# Fitting a nanobody to a haloacid dehalogenase

The surface this nanobody covers is mostly helical, with a short strand and a few loop residues alongside, and it mixes acidic side chains with nonpolar ones. It belongs to the target, a bacterial type II haloacid dehalogenase. Every structure and binding effect described here comes from computer prediction, not from a laboratory experiment.

Target sequence: MIKALVFDAYGTLFDVHSVGKECNEIFPNKGDEISQSWRKKQLEYFFLRQLMERYKPFDEITKDALNYACKENGVELSEENEERLMNAYLELELFEEVESVLKELSEKKLVVFSNGSVNMIEPLVEQSSINEYIDEVISADEIKQYKPTPAAYNHALERLDVKREEVLFMSSNPWDITGAKSFGFNTAWINRKELVAEELNIQPDSVYSDLSGIREWK

Starting nanobody: EVQLVESGGGLVQPGGSLRLSCAASGVTPFIKEVGWFRQAPGKGREFVATHRRFLGKVRTNYADSVKGRFTISRDNAGNSVYLQMNSLRAEDTAVYYCLFELYYPFSSAKSIEYWGQGTQVTVSS

Here is the predicted structure of the unmutated complex.
């Protein structure tokens, strides 16, 4: 029986595309390229930091990735615009169905578990319309271990005080869903972009195009 | 620019009530904590009450000297904070200051405390 619903944040509950609009306002004609490079390097850098055992928190990684994306595209990044773009990460829009689905499931324990540092993820959730439905926000930064390490998922599990098999974990990120399944959580891949399944030989328990499908799990 | 404007102070008799208000403008998107402090003549500034809201859950704290008599609250938008003061005593006479602690996640300081100019409360017969 599922006792806790655990949600990834970026790309799962919150649409990171919102940042692209801000990028286009600051860097006309280059905002999309910068935004895409920024997200790509953000992911690459936290994997590398984890692999190299040279941990750096997600807010700092996000800044480093932004600087790379701007240099790659030949633009200068002022301190003012850096702060403006970083603050956009605190004001991401929810995906359309998220609020209604979480409200409907609010009698269950609803938890956000993110690689985002505390200073990023807590303000984001607090400012959103779903804050009243979320019982807990858990950051991988608290133990300086990024998802998809087993230590990261164990940290979330210990905070939940439930059994591993009593967790349903939701993520749009294939690497995250693979890591969670490998750790032993029940998993629902929220495949918003209709991506091809990963060739890692670890399959999610369910796949949905958006969060609406998780209602099946009660 | 952050601006805090207190109002609602005045002269009141012992046992009376006052409601203090503090309106904030120029606030950034994240308010970490709000509160009230007071300073009586010849004394240091002392804690009265705080209010923190996170994930729809409210945590309030009160100085022992005001528990059961004072109530801190916030409007839905969170830009105004109130202090309902009941059963006032002579020792409650002080200048009352509101506090807004704003969170700036990406600044070096992380958070900054902003204080109002103060509003005088005088409890006297």
């Amino acid at each position: 029986m599922i006792k806790a619903l655990v949600f990834d944040a970026y790309g799962t509950l919150f649409d990171v595309h919102s940042v692209g609009k801000e990028c286009n306002e600051i860097f006309p004609n280059k905002g999309d390229e910068i935004s895409q490079s920024w997200r790509k390097k953000q992911l690459e850098y936290f994997f590398l930091r984890q692999l190299m055992e040279r941990y750096k928190p997600f807010d700092e990684i996000t800044k480093d990735a932004l600087n790379y994306a701007c240099k790659e595209n030949g633009v200068e990044l002022s301190e003012e615009n850096e702060e403006r773009l970083m603050n956009a990460y605190l004001e991401l829009e929810l995906f359309e169905e998220v609020e209604s689905v979480l409200k409907e499931l609010s009698e269950k324990k609803l938890v956000v578990f993110s690689n985002g540092s505390v200073n990023m993820i807590e303000p984001l959730v607090e400012q959103s319309s779903i804050n009243e439905y979320i019982d807990e926000v858990i950051s991988a930064d608290e133990i300086k271990q990024y998802k998809p390490t087993p230590a990261a998922y164990n940290h979330a599990l210990e905070r939940l005080d439930v059994k591993r098999e009593e967790v349903l974990f939701m993520s749009s990120n294939p690497w995250d869903i693979t890591g969670a399944k490998s750790f032993g959580f029940n998993t629902a891949w929220i495949n918003r972009k209709e991506l091809v399944a990963e060739e890692l030989n670890i399959q999610p328990d369910s796949v949905y195009s958006d969060l609406s499908g998780i209602r099946e799990w009660k | 620019e952050v601006q805090l404007v207190e109002s609602g102070g005045g002269l009141v008799q012992p046992g009376g009530s006052l409601r203090l208000s503090c309106a904030a403008s120029g606030v950034t998107p994240f308010i970490k904590e709000v509160g009230w402090f007071r300073q009586a003549p010849g004394k240091g500034r002392e804690f009265v009450a705080t209010h923190r809201r996170f994930l729809g859950k409210v945590r309030t704290n009160y100085a022992d000297s005001v528990k059961g008599r004072f109530t801190i609250s916030r409007d839905n938008a969170g830009n105004s904070v109130y202090l309902q003061m009941n059963s006032l005593r002579a020792e409650d006479t002080a200048v009352y200051y509101c506090l807004f602690e704003l969170y700036y996640p990406f600044s070096s300081a992380k958070s900054i405390e902003y204080w109002g100019q103060g509003t005088q409360v005088t409890v006297s017969s």

Residues are numbered sequentially along each chain, not by an antibody scheme. At the outset, the binder meets the target through F30 in CDR1, F54 and L55 in CDR2, and Y103, P105 and F106 in CDR3. Each mutant is made from, and compared with, the best design so far, called the working design.

## 1. F54Y

Q: Is F54Y good or bad for binding?

A: Neither, by prediction, so the working design stays as it is. The binder's F54 rests against target E122 and E126. Tyrosine preserves that packing and adds a hydrogen bond to E122, whose benefit may be offset by the cost of taking polar groups out of water.

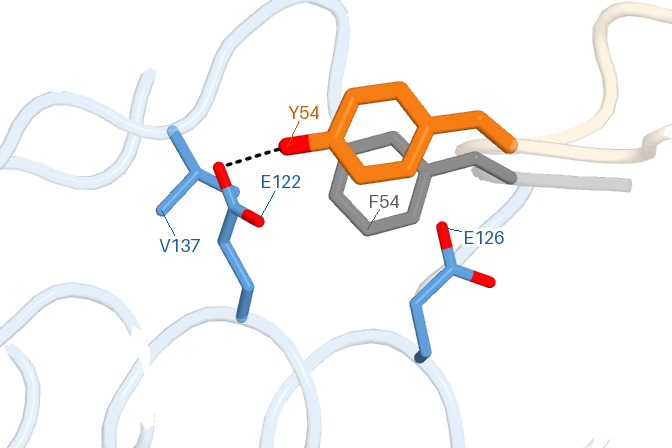
F54Y, with the old side chain in gray, the new one in orange, and target E122, E126 and V137 in blue. Here and below, any dashes link polar atoms that lie close in one sampled model; the discussion ignores those that don't recur across predictions.

## 2. F54L

Q: How does F54L rate as a change to binding?

A: Very harmful, the model predicts, and F54 stays. With leucine replacing the ring that lies against target E122 and E126, the binder has no reliable placement. Since tyrosine is tolerated, this spot probably needs a broad aromatic face.

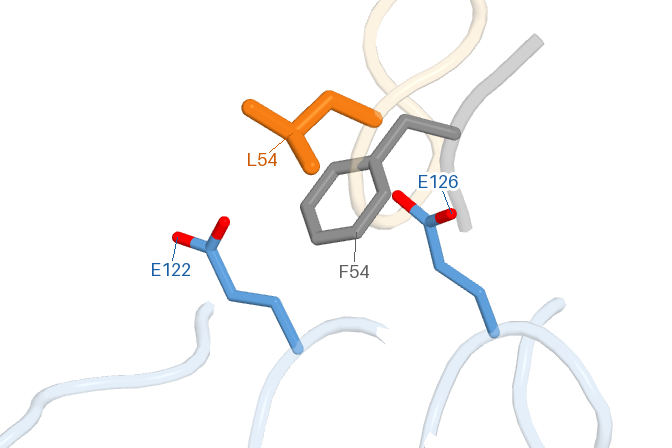
F54L beside target E122 and E126.

## 3. L55N+K57Y+F106I

Q: Does L55N+K57Y+F106I damage the interface?

A: Yes, predicted binding suffers greatly, and the mutant is dropped. In the working design, binder L55 nestles against target N131, E136 and V137, with a backbone hydrogen bond to E126. Its CDR2 neighbor K57 only grazes target D135, while binder F106 covers target D59, M86, N87, L90 and M120. The mutant cannot be placed with confidence. Lost nonpolar packing is a plausible cause, but no single substitution can be blamed.

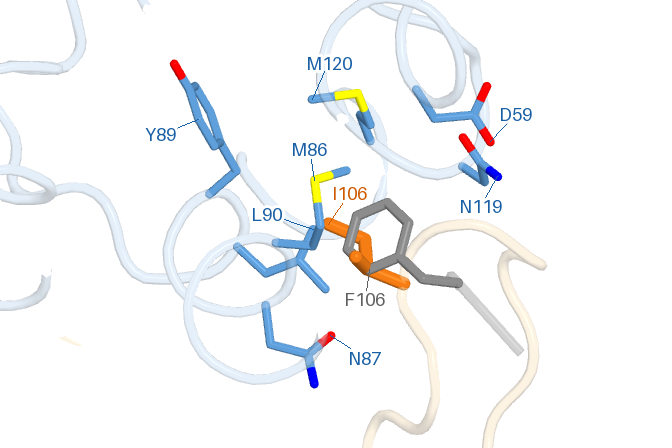
F106I among target D59, M86, N87, L90 and M120.

## 4. F30S+Y103T+K110M

Q: Would F30S+Y103T+K110M strengthen the binder's grip?

A: No, the modelled grip is far weaker, and none of these is kept. Binder F30 lies against target P123, E126 and Q127, and binder Y103 against target N119 and P123. K110, in CDR3, just brushes target N119. The mutant finds no convincing bound position, perhaps because small polar side chains cannot replace the rings around P123, though the three effects are not separated.

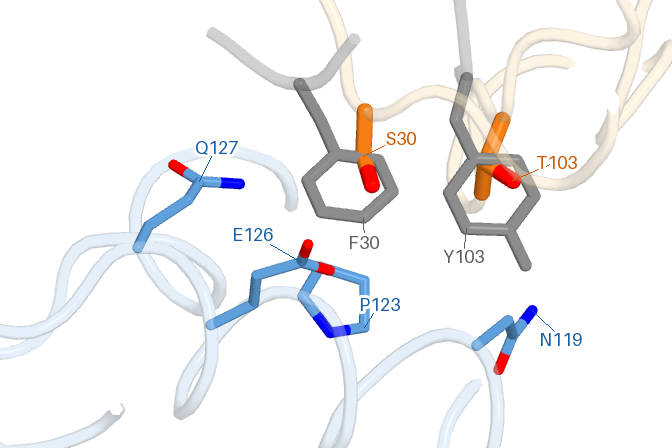
F30S+Y103T near target N119, P123, E126 and Q127.

## 5. L55F

Q: If the L55F mutant were built, would it beat the working design?

A: Probably not; it is predicted to fall far short, so L55 remains. Leucine fits against target N131, E136 and V137, whereas phenylalanine leaves the binder's position uncertain. Both are nonpolar, which suggests that the ring has the wrong size or shape for this site.

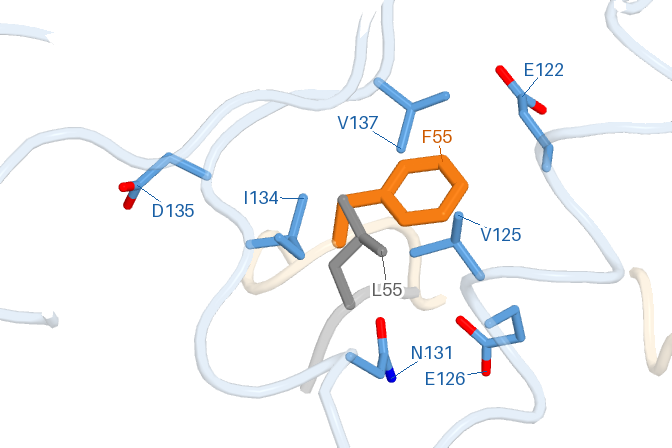
L55F with target E126, N131, I134 and V137.

## 6. P105L

Q: Is P105L good or bad for binding?

A: Very good, by prediction, and this mutant becomes the working design. Binder P105 touches target L90 and N119, with a backbone hydrogen bond to N119. Leucine keeps the L90 contact, though not those with N119.

New contacts appear elsewhere: binder R52 forms a salt bridge with target E122, binder Y103 hydrogen-bonds to the same glutamate, and binder F54 reaches target V137. Releasing proline's backbone constraint may let CDR3 and CDR2 settle more closely onto the surface.

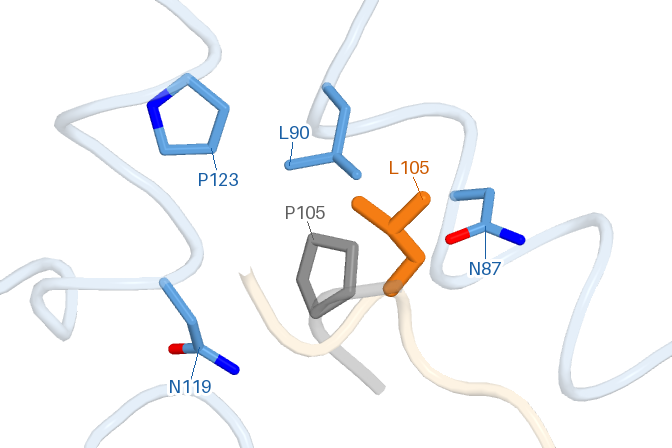
P105L near target N87, L90, N119 and P123.

## 7. S108K

Q: How does S108K rate as a modification?

A: Harmful to predicted binding, so serine stays. Neither residue makes a lasting contact with the target from this CDR3 position, and the contacts do not explain the loss.

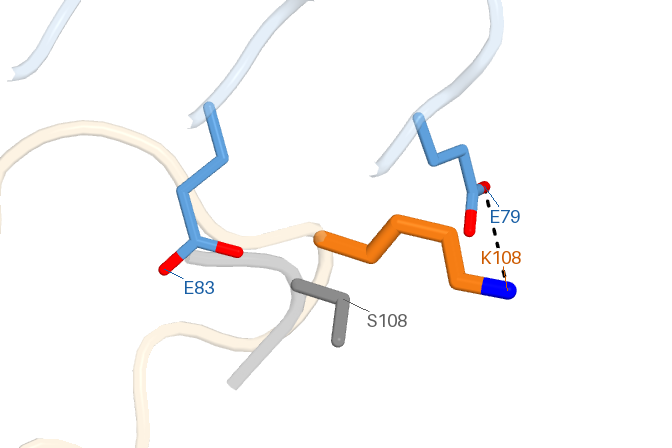
S108K with target E79 and E83.

## 8. Y103R

Q: Can you tell whether Y103R damages the interface?

A: Yes, binding is expected to suffer badly, and the substitution is discarded. Binder Y103 now sits against target N119, E122 and P123 and hydrogen-bonds to E122. Arginine could in principle pair with that glutamate, yet it holds no stable contact at all. A complementary charge seems a poor trade for a well-seated ring.

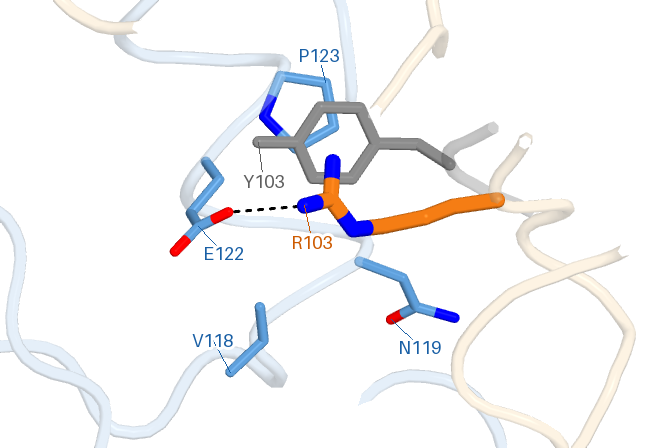
Y103R near target V118, N119, E122 and P123.

## 9. Y103H

Q: Would Y103H tighten the binder's hold?

A: No, it greatly weakens the predicted hold, and Y103 is retained. Histidine still hydrogen-bonds to target E122, but it packs against V118 and N119, giving up the packing on E122 and P123. The hydrogen bond alone appears insufficient, and tyrosine's larger ring probably matters too.

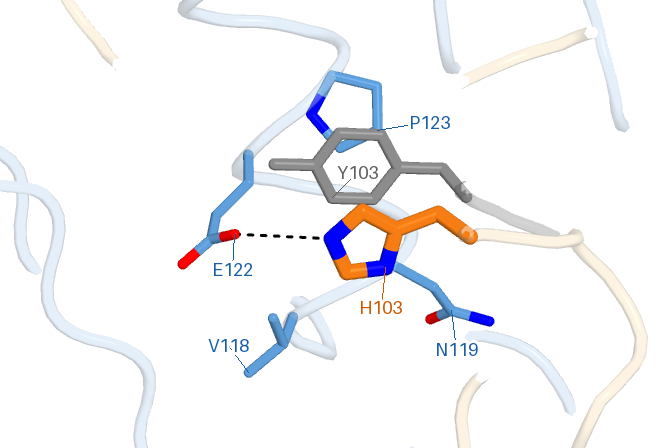
Y103H near target V118, N119, E122 and P123.

## 10. L55M

Q: Once built, would L55M outdo the working design?

A: Probably not; its computed binding is far poorer, and leucine stays. Methionine keeps the backbone hydrogen bond to target E126 and touches the same N131, I134, E136 and V137, so the contacts offer no explanation. Leucine's branched shape may simply fit better than a flexible chain or the phenylalanine ring tried earlier.

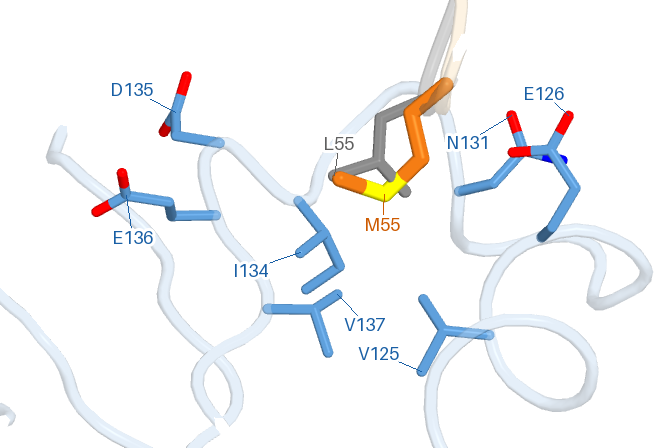
L55M among target E126, N131, I134, E136 and V137.

## 11. F30I+F54Y+L55R

Q: Is F30I+F54Y+L55R good or bad for binding?

A: Very bad, the model indicates, and the working design is unchanged. Beforehand, binder F30 meets target P123 and Q127, binder F54 meets target E122, E126 and V137, and binder L55 occupies its site by target I134 and V137. Afterward, no dependable complex emerges. Given the sensitivity of position 55, a charged arginine there is a reasonable suspect, but it is not tested alone.

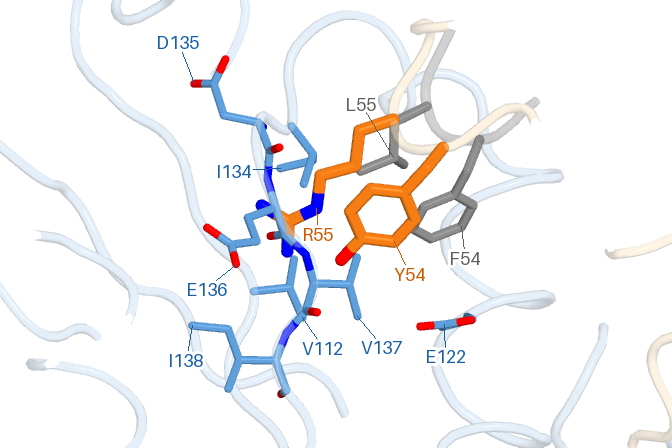
F54Y+L55R, with the mutant laid onto the earlier design's pose, near target E122, I134, E136 and V137.

## 12. R53T

Q: How would you rate R53T for binding?

A: Beneficial, according to the prediction, and it joins the working design. Arginine and threonine both merely skim target E126 from CDR2. The gains lie elsewhere: binder F30 reaches target E91, binder F106 reaches target E60, and binder K110 forms a salt bridge with target D141. The effect looks indirect, with the smaller side chain perhaps letting the binder adjust its seating.

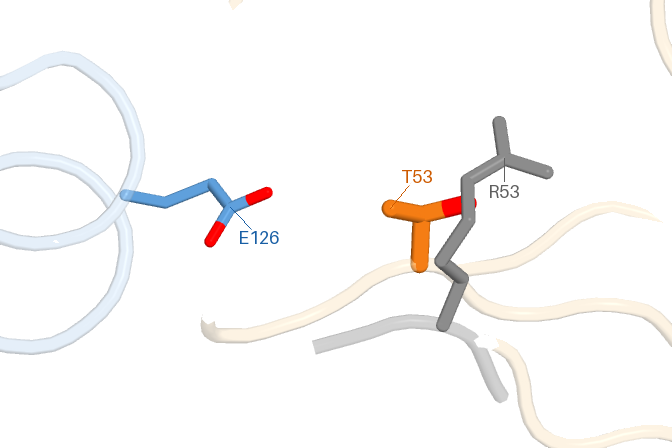
R53T beside target E126.

## 13. P29S+Y103V+F106N

Q: Does P29S+Y103V+F106N hurt the interface?

A: Yes, modelled binding drops sharply, and the mutant is set aside. Valine at binder position 103 retains only target P123, losing N119 and the hydrogen-bonded E122. Asparagine at 106 trades packing on target D59, E60, K63 and M86, plus a backbone hydrogen bond to D59, for a backbone hydrogen bond to K63. Serine at 29, in CDR1, grazes target N87, where proline has no lasting contact.

Binder F30 also shifts from target L90 and E91 to E126, and binder Y104 loses its backbone hydrogen bond to target N119. New salt bridges from binder K110 to target D59 and E60 apparently cannot compensate.

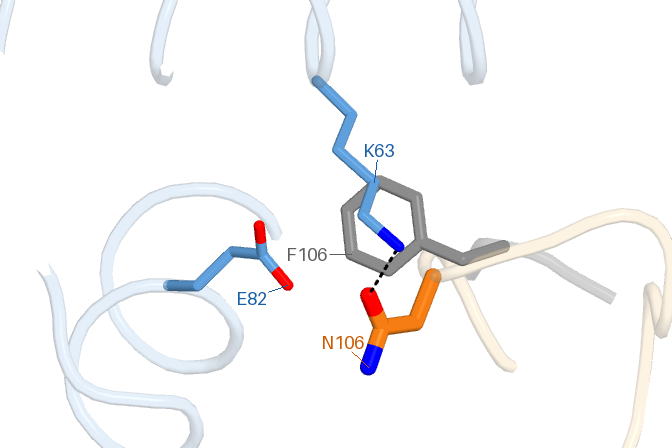
F106N, with the old binder laid onto the new pose, near target K63 and E82.

## 14. R52E+F106Y+S107A

Q: Would R52E+F106Y+S107A strengthen the grip?

A: No, the predicted grip is much weaker, and nothing carries forward. R52E, in CDR2, removes the salt bridge with target E122 and brings in a like charge. Tyrosine at binder position 106 leaves the target's D59, E60, K63 and M86 for E83, packing against it and hydrogen-bonding to its backbone. Binder position 107 stays peripheral, brushing target D59 as serine and both D59 and E60 as alanine. The charge reversal and the displaced ring may each contribute.

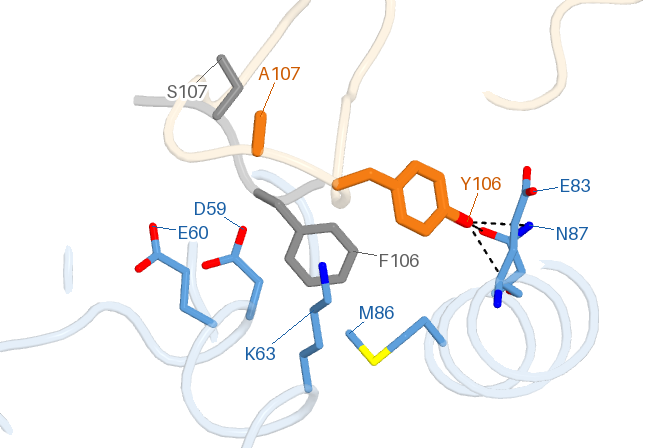
F106Y+S107A near target D59, E60, K63, E83 and M86.

## 15. P29K+F106L+K110G

Q: Assuming P29K+F106L+K110G were built, would it beat the working design?

A: Most likely, yes; predicted binding improves, and it becomes the working design. Binder position 29 has no persistent contact before or after. Leucine at 106 keeps the backbone hydrogen bond to target D59 and the packing on D59, E60 and K63, but lets go of M86. Glycine at 110 gives up the salt bridge with target D141 and scarcely reaches N119, against which lysine packs. These losses do not account for the improvement, and no one substitution can take the credit.

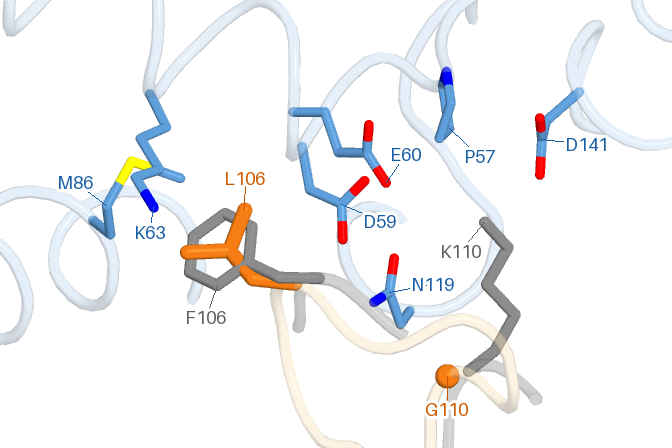
F106L+K110G near target D59, E60, K63, M86, N119 and D141.

## The resulting design

The best design overall carries P29K+R53T+P105L+F106L+K110G. It is predicted to bind far better than the starting nanobody, with a confidently modelled interface.

Final sequence: EVQLVESGGGLVQPGGSLRLSCAASGVTKFIKEVGWFRQAPGKGREFVATHRTFLGKVRTNYADSVKGRFTISRDNAGNSVYLQMNSLRAEDTAVYYCLFELYYLLSSAGSIEYWGQGTQVTVSS

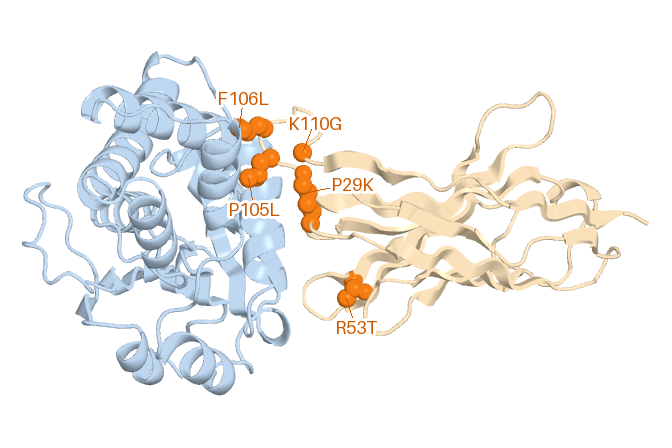
The whole final complex, with the target in pale blue, the binder in pale orange, and side chains that differ from the start as orange spheres.

## What this target wants from a binder

The predictions favor surrounding target E122 with a salt bridge from binder R52, an aromatic ring at position 54, and a tyrosine at 103 that both hydrogen-bonds to E122 and lies against target N119 and P123. They favor leucine specifically at binder position 55, against target N131, I134, E136 and V137.

In CDR3, they prefer leucine to proline at 105, where it ends up against target M86, L90, N119 and M120, while binder Y104 makes a backbone hydrogen bond to N119. Leucine or phenylalanine at 106 suits the helix bearing target D59, E60 and K63. Binder F30 spans target L90, E91, P123 and Q127, although it is never changed alone. At the barely engaged binder position 53, threonine is favored over arginine.

The predictions argue against leucine at binder position 54, methionine or phenylalanine at 55, arginine or histidine at 103, and lysine at 108. Less directly, the combined mutants caution against reversing the charge at 52 or placing small polar residues at 30 and 106. On this surface, an added hydrogen bond or salt bridge does not by itself promise better predicted binding, especially when packing is lost along the way.